Biochemist: Which surface of the target does this nanobody cover? The target is a putative PIN family toxin component of a toxin-antitoxin system, from unclassified Verrucomicrobiota.

Target sequence: MKVVFDTNIVASACFWRGTPFDCLVAWAQGRCDAVVSPAILAEYHEILEELRLEYPNRKTVQWADALAGSALLVFPSERATGATTDFDDEMILECALAAEADYIITGDKKHLLPLIEYHGTRIITATVFLRLVAG

Starting nanobody: EVQLVESGGGLVQPGGSLRLSCTTSTSDIIFSAMGWYRQAPGKQRELVASITSAGITEYADSMKGRFTISRDNARNTVFLEMNNLTTEDTAVYYCNADDYESYESSETYWGQGTQVTVSS

Predicted structure:
């Protein structure tokens, strides 16, 4: 199954143990195929730098570098303009569309999760994803 | 809004058993973790047990072997079975539930508590 990880999942997994971290572990164990685009990799980097400034003493895991090296890279050509009110969420939807992803994994309850799905890609939480791959 | 309601507390003799339950006001949220804490008079609130949505449990060392946590994901309900109770287990027991999906989406909800009193 192909999945797109929203930035809040990757950032959470880098800085804290918890449900988002366990999602990235599942990917590293080969339980899913992660998909990235140049735009979402750039956003991962930007948000991680902001969090490093806020939490300078936290030891982190470099999930974004792992994804850049090992995930499927796609180059979206179709815009998701108007699908949500947050332009950062548009790049997640565009990546999923280009890859024909099965899932988007997100903690965004305000903009992404209310969509339920986008062009055949289901939008789910980290908690739901872990239950799905566990059994 | 999410509300947690505990039940099953009460008065019991030493060596007795109680089963606490906690229901939530919503079926729309799958909580990443649910658990039980307790607070005795003059003491800090302490973890009793927790359970994740995947069924992974944690117990405080002092409750090991006497208490069992379980959860019914379909009903959004968590339970605590307490056995071999002693007067030191007398406390208000609080249910909690975590809706943690990212560093930006983290909510912890608490119940009002249920009194457990162990006395002869």
């Amino acid at each position: 199954m192909k999945v797109v990880f929203d930035t809040n999942i990757v950032a959470s997994a880098c800085f804290w143990r918890g449900t988002p971290f366990d999602c990235l572990v599942a990917w590293a164990q080969g339980r899913c195929d992660a998909v990235v685009s140049p735009a979402i990799l750039a956003e991962y980097h930007e948000i991680l730098e902001e969090l490093r400034l806020e939490y300078p003493n936290r030891k982190t895991v470099q999930w974004a570098d792992a994804l850049a090296g090992s995930a499927l890279l796609v180059f979206p050509s179709e815009r998701a303009t108007g699908a949500t009110t947050d332009f950062d969420d548009e790049m997640i939807l565009e990546c999923a569309l280009a890859a024909e992803a099965d899932y988007i994994i997100t903690g965004d309850k305000k903009h992404l999760l209310p969509l339920i799905e986008y062009h055949g890609t289901r939008i789910i939480t980290a908690t739901v994803f872990l239950r799905l791959v566990a059994g | 809004e999410v509300q947690l309601v505990e039940s099953g507390g009460g008065l019991v003799q030493p060596g007795g058993s109680l089963r606490l339950s906690c229901t939530t006001s919503t079926s729309d949220i799958i909580f990443s973790a649910m658990g039980w804490y307790r607070q005795a008079p003059g003491k800090q609130r302490e973890l009793v047990a927790s359970i994740t949505s995947a069924g992974i449990t944690e117990y405080a060392d002092s409750m090991k072997g006497r208490f069992t946590i379980s959860r019914d994901n379909a009903r959004n309900t968590v339970f605590l079975e307490m056995n071999n109770l002693t007067t030191e287990d007398t406390a208000v027991y609080y249910c909690n539930a975590d809706d943690y999906e990212s560093y930006e989406s983290s909510e912890t909800y608490w119940g009002q508590g249920t009194q457990v009193t162990v006395s002869s």

Structural biologist: It covers a patch of helices and loops, including target Asn8, Ser12, Trp16, Pro20 and Thr125 to Thr127, mostly through CDR3. All structures and effects described here are computed, not measured. Numbering runs sequentially along each chain, with no antibody scheme.

Biochemist: The first round pairs F31H with S32Y in CDR1. What happens?

Structural biologist: Binder Phe31 and Ser32 both graze target Thr127, and Ser32 also brushes Thr19. Computed binding goes down, so the starting design remains the reference, our best so far. The variant has no reliable placement, and neither mutation can be blamed alone.

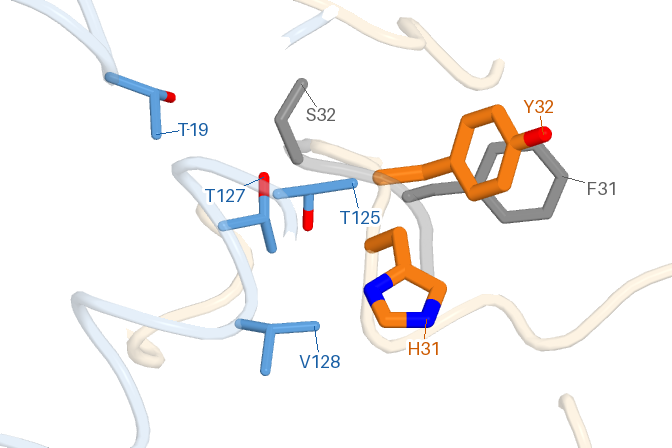
F31H and S32Y overlaid on the reference pose near target Thr19 and Thr127, with old side chains gray, new ones orange and target residues blue. In every panel, a dashed line is a polar contact in that particular model; a bond that most other predictions lack is treated as absent in the text.

Biochemist: What about E104R in CDR3?

Structural biologist: Binder Glu104 only skims target Asn8. The charge reversal is computed to be unfavorable. The resulting pose is uncertain, and so faint a contact doesn't explain the loss.

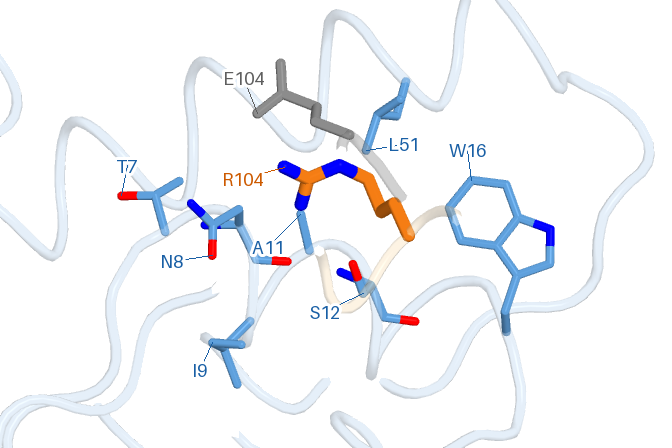
E104R overlaid on the reference pose near target Asn8, Ser12 and Trp16.

Biochemist: And Y100H, in the same loop?

Structural biologist: Binder Tyr100 rests against target Pro20. Histidine is expected to hurt. No dependable pose emerges, though a smaller, more polar ring may cover the proline less well.

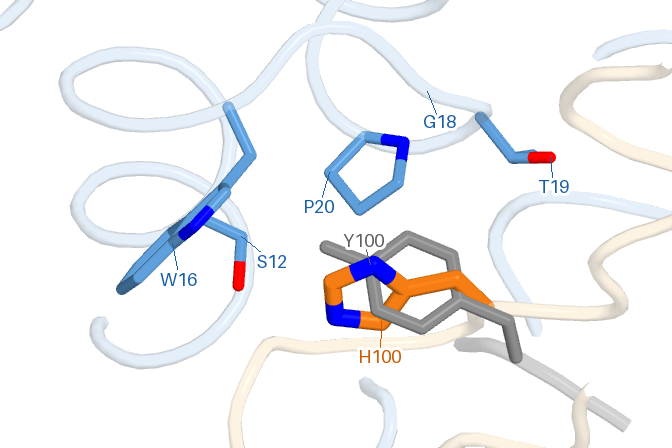
Y100H beside target Trp16, Thr19 and Pro20.

Biochemist: How does S32L fare?

Structural biologist: Binder Ser32 lightly touches target Thr19 and Thr127. With leucine, computed binding falls. Its contacts can't be assigned, but both larger replacements tried here appear in losing designs, so space may be tight.

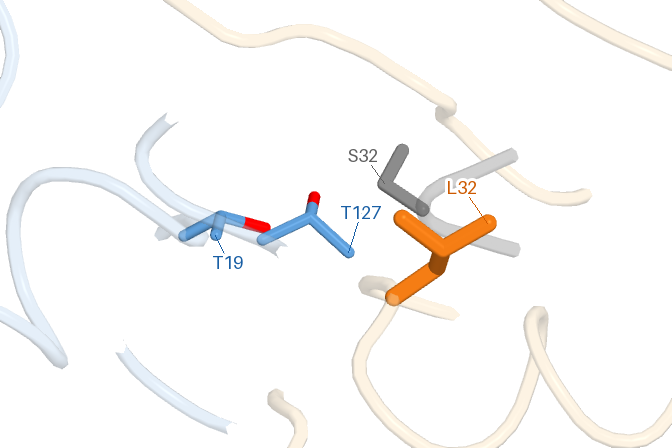
S32L beside target Thr19 and Thr127.

Biochemist: What if Y100I and S102D come together?

Structural biologist: In CDR3, Tyr100 lies against target Pro20, and Ser102 against target Asn8. The pair is computed to be unfavorable. There is no trustworthy pose, and this round can't separate the two mutations.

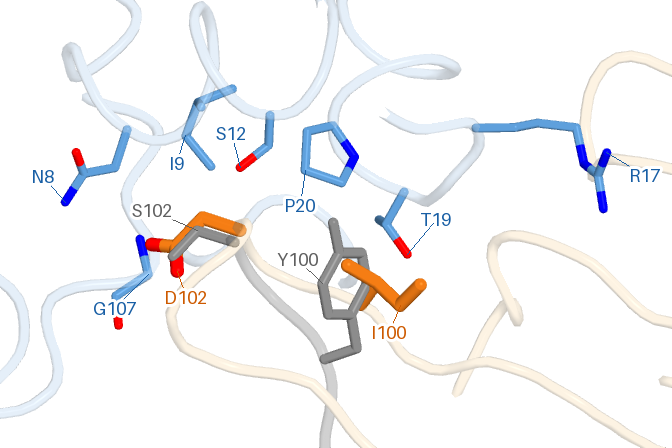
Y100I and S102D near target Asn8, Thr19 and Pro20.

Biochemist: What does Y103K do?

Structural biologist: Tyr103 of CDR3 nestles among target Asn8, Ala11, Ser12, Trp16 and Leu51, with a backbone hydrogen bond to Ser12. Computed binding drops. The variant's placement is unclear, but a flexible, charged lysine probably substitutes poorly for a ring in this partly hydrophobic site.

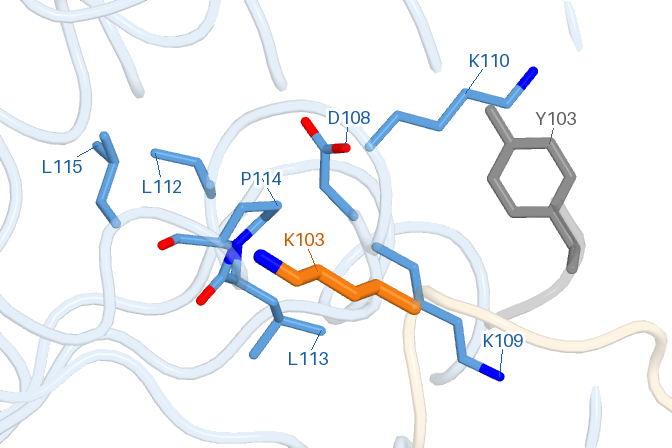
Y103K overlaid on the reference pose, with target Asp108, Lys109 and Lys110 among the residues drawn.

Biochemist: And S106R, further along CDR3?

Structural biologist: Binder Ser106 has no lasting contact with the target. Arginine is expected to help, and this design becomes the reference. Arg106 lies against target Trp16, plausibly because its flat, cationic end suits an aromatic ring.

The pose also shifts. Binder Ser32 gains hydrogen bonds to target Thr19, and binder Thr52 meets target Arg17. Meanwhile, framework Asn73 leaves target Arg131, and binder Asp99 loses its salt bridge to target Lys109. The benefit may reflect this whole rearrangement.

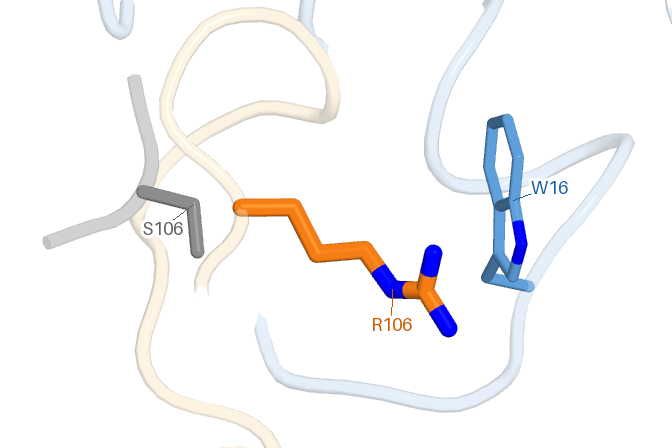
S106R beside target Trp16.

Biochemist: With Arg106 in place, what comes of Y103N?

Structural biologist: This removes the binder ring seated among target Ala11, Trp16, Leu51 and their neighbors. Computed binding goes down sharply, leaving no credible pose. Asparagine and lysine both lack a broad aromatic face, which is probably what this site needs.

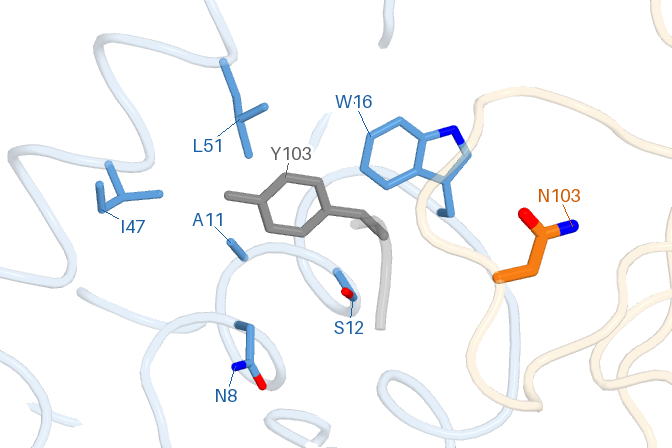
Y103N overlaid on the reference pose near target Ala11, Trp16, Ile47 and Leu51.

Biochemist: How about E101I?

Structural biologist: Glu101 in CDR3 contacts target Thr125 and hydrogen bonds to the backbone of Ala126 and Thr127, plus the Thr127 side chain. Isoleucine is computed to be strongly unfavorable. Its position is uncertain, but a hydrocarbon side chain cannot accept those bonds.

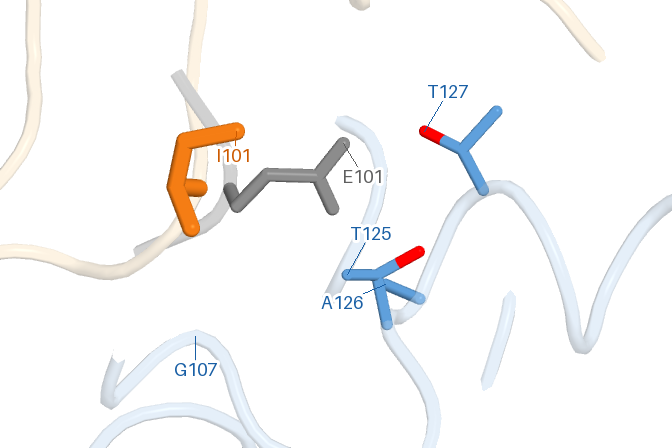
E101I near target Thr125, Ala126 and Thr127.

Biochemist: And E101W at that position?

Structural biologist: It replaces the same glutamate, bonded to target Ala126 and Thr127. Tryptophan is expected to hurt badly, again without a settled pose. Backbone NH groups at the start of a helix suit a carboxylate, which would explain why neither replacement serves.

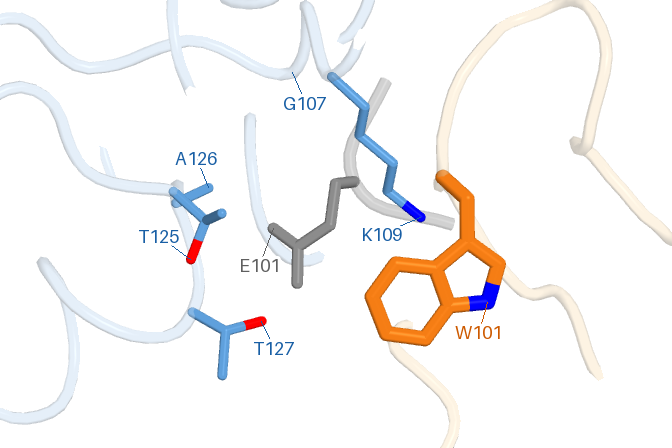
E101W overlaid on the reference pose near target Lys109, Thr125, Ala126 and Thr127.

Biochemist: Over in CDR2, what does S53E do?

Structural biologist: In the current reference, binder Ser53 just brushes target Thr19 and Asp22. Computed binding goes up, and the mutation is carried forward. Glu53 hydrogen bonds to target Thr19, makes a backbone hydrogen bond to Asp22 and leans on Leu130. Its longer reach seems to outweigh two losses: binder Ile56's contact with target Asp22, and binder Tyr100's hydrogen bond to the target Arg17 backbone.

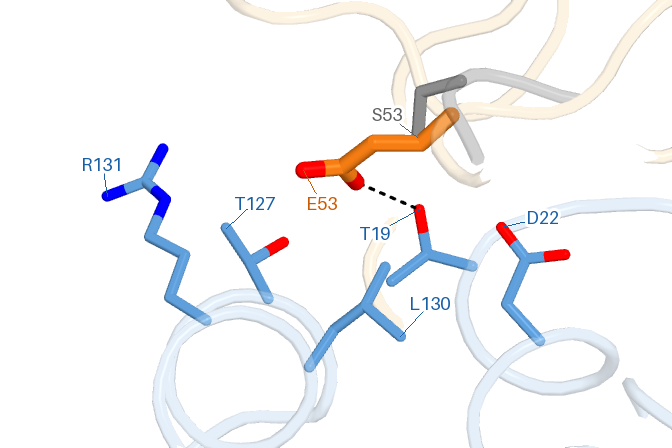
S53E among target Thr19, Asp22, Leu130 and Arg131.

Biochemist: What about S102D alone?

Structural biologist: Binder Ser102 sits against target Asn8. Computed binding is essentially unchanged, so the reference keeps serine. Aspartate holds the same contact, and binder Glu104 gains a hydrogen bond to target Asn8 without evident benefit.

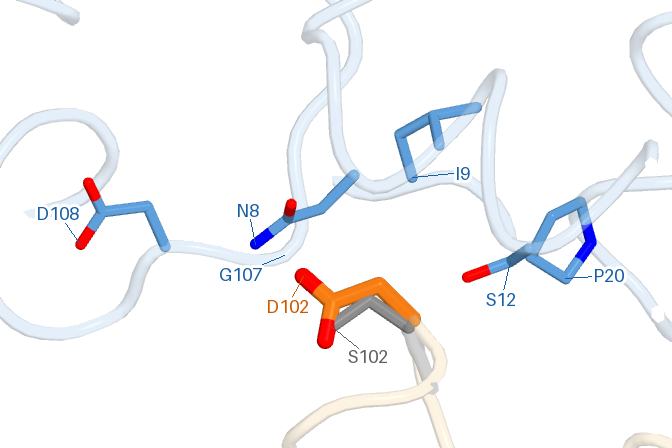
S102D near target Asn8, Ile9 and Asp108.

Biochemist: Next, I29F comes with Y100I. How does that go?

Structural biologist: Ile29 in CDR1 has no persistent target contact, while binder Tyr100 rests on target Pro20. The combination is computed to be favorable, and both mutations enter the reference.

Phe29 finds no steady partner either. Ile100 fits against target Trp16 and Gly18, and its backbone hydrogen bonds to Thr19, including that residue's backbone. Binder Tyr103 adds a backbone-to-backbone bond with target Asn8 and a contact with Ile47. Binder Ser32 replaces Thr52 against target Gly18, while Ser32 and Glu53 each lose a hydrogen bond to target Thr19. Isoleucine may let CDR3 settle more closely, but neither mutation is tested alone, so the credit stays with the pair.

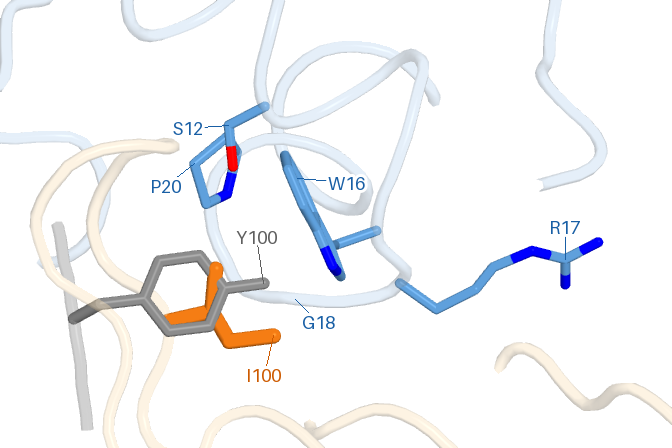
Y100I near target Trp16, Gly18 and Pro20.

Biochemist: And S102D on this background?

Structural biologist: Binder Ser102 still touches target Asn8. This time aspartate is expected to hurt. It keeps that contact, but binder Tyr103 loses its backbone bond to target Asn8 and its contact with Ile47. The earlier reference had neither to lose, which may be why the same mutation is neutral there.

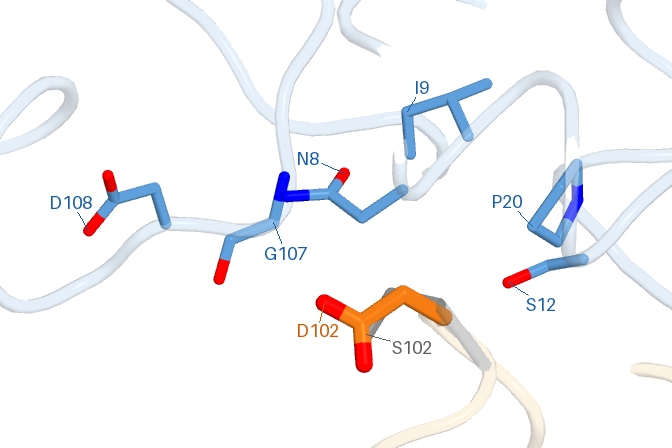
S102D beside target Asn8, Ser12 and Gly107.

Biochemist: What happens with I100L?

Structural biologist: Binder Ile100 contacts target Trp16 and Gly18 and bonds through its backbone to Thr19. Computed binding goes down. Leucine retains only Trp16. Binder Tyr103 again loses the Asn8 backbone bond and the Ile47 contact, and binder Arg106 loses a hydrogen bond to target Tyr55. Since the two side chains are isomers, branching near the backbone probably matters for seating the loop.

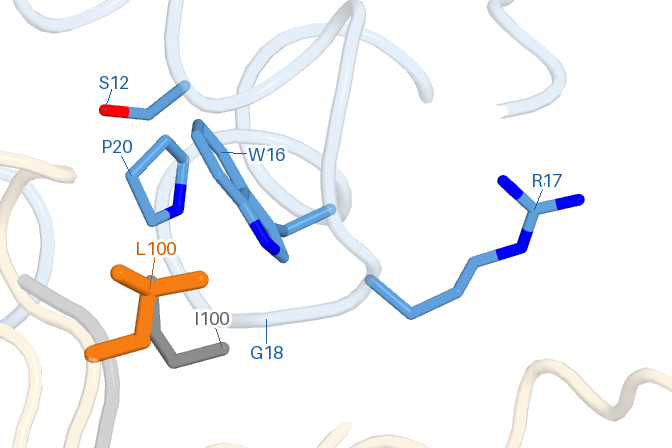
I100L near target Trp16, Gly18 and Pro20.

Biochemist: And I30F in CDR1?

Structural biologist: Binder Ile30 now only grazes target Arg131. Phenylalanine is computed to be unfavorable, so isoleucine stays. The ring touches Arg131 just as faintly, and the contacts offer no explanation.

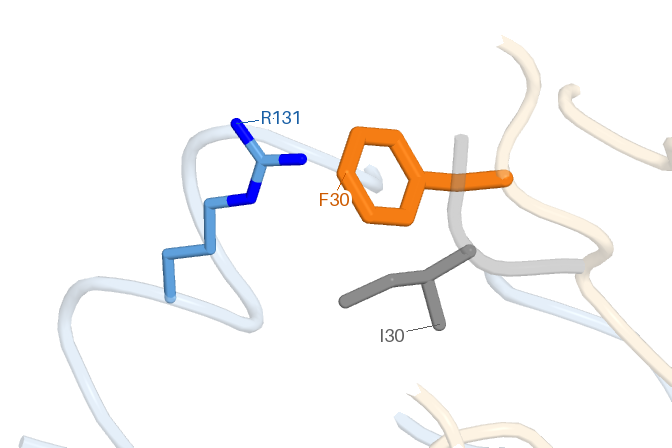
I30F beside target Arg131.

Biochemist: Which design comes out best overall?

Structural biologist: The one carrying I29F, S53E, Y100I and S106R. Its computed binding is far above the starting design's, and its interface is predicted with confidence.

Final sequence: EVQLVESGGGLVQPGGSLRLSCTTSTSDFIFSAMGWYRQAPGKQRELVASITEAGITEYADSMKGRFTISRDNARNTVFLEMNNLTTEDTAVYYCNADDIESYESRETYWGQGTQVTVSS

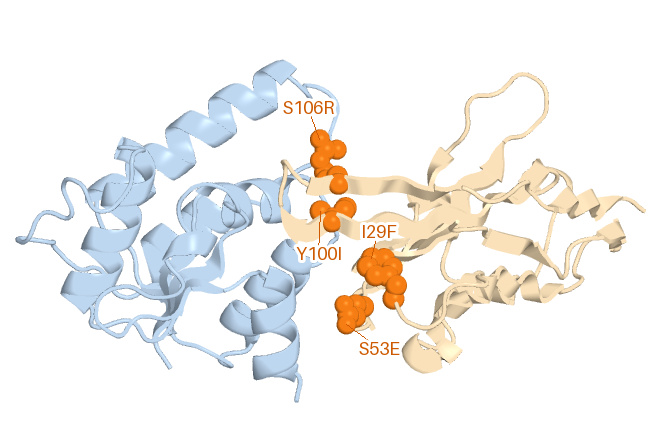
The whole final complex, with the target pale blue, the binder pale orange and the side chains changed by I29F, S53E, Y100I and S106R as orange spheres.

Biochemist: So what does this target want from a binder?

Structural biologist: The predictions favor two CDR3 anchors: a carboxylate at 101 for the backbone of target Ala126 and Thr127, and tyrosine at 103 for the site lined by target Ala11, Trp16, Ile47 and Leu51. They also favor arginine at 106, reaching target Trp16 and Tyr55, and, with Phe29 present, isoleucine at 100 against target Trp16 and Gly18.

In CDR2, glutamate is preferred to serine at 53, and in the final model it forms a salt bridge with target Arg131. That model also has binder Thr52 and Ala54 bonding to target Asp22, binder Ile56 covering target Phe21 and Val25, and binder Glu58 pairing with target Arg17, though no round tests those positions.

Small serines at binder 32 and 102 appear to suit target Thr19 and Asn8. The predictions argue against replacing either anchor, and against bulk at 32, histidine or leucine at 100, aspartate at 102, arginine at 104 and phenylalanine at 30.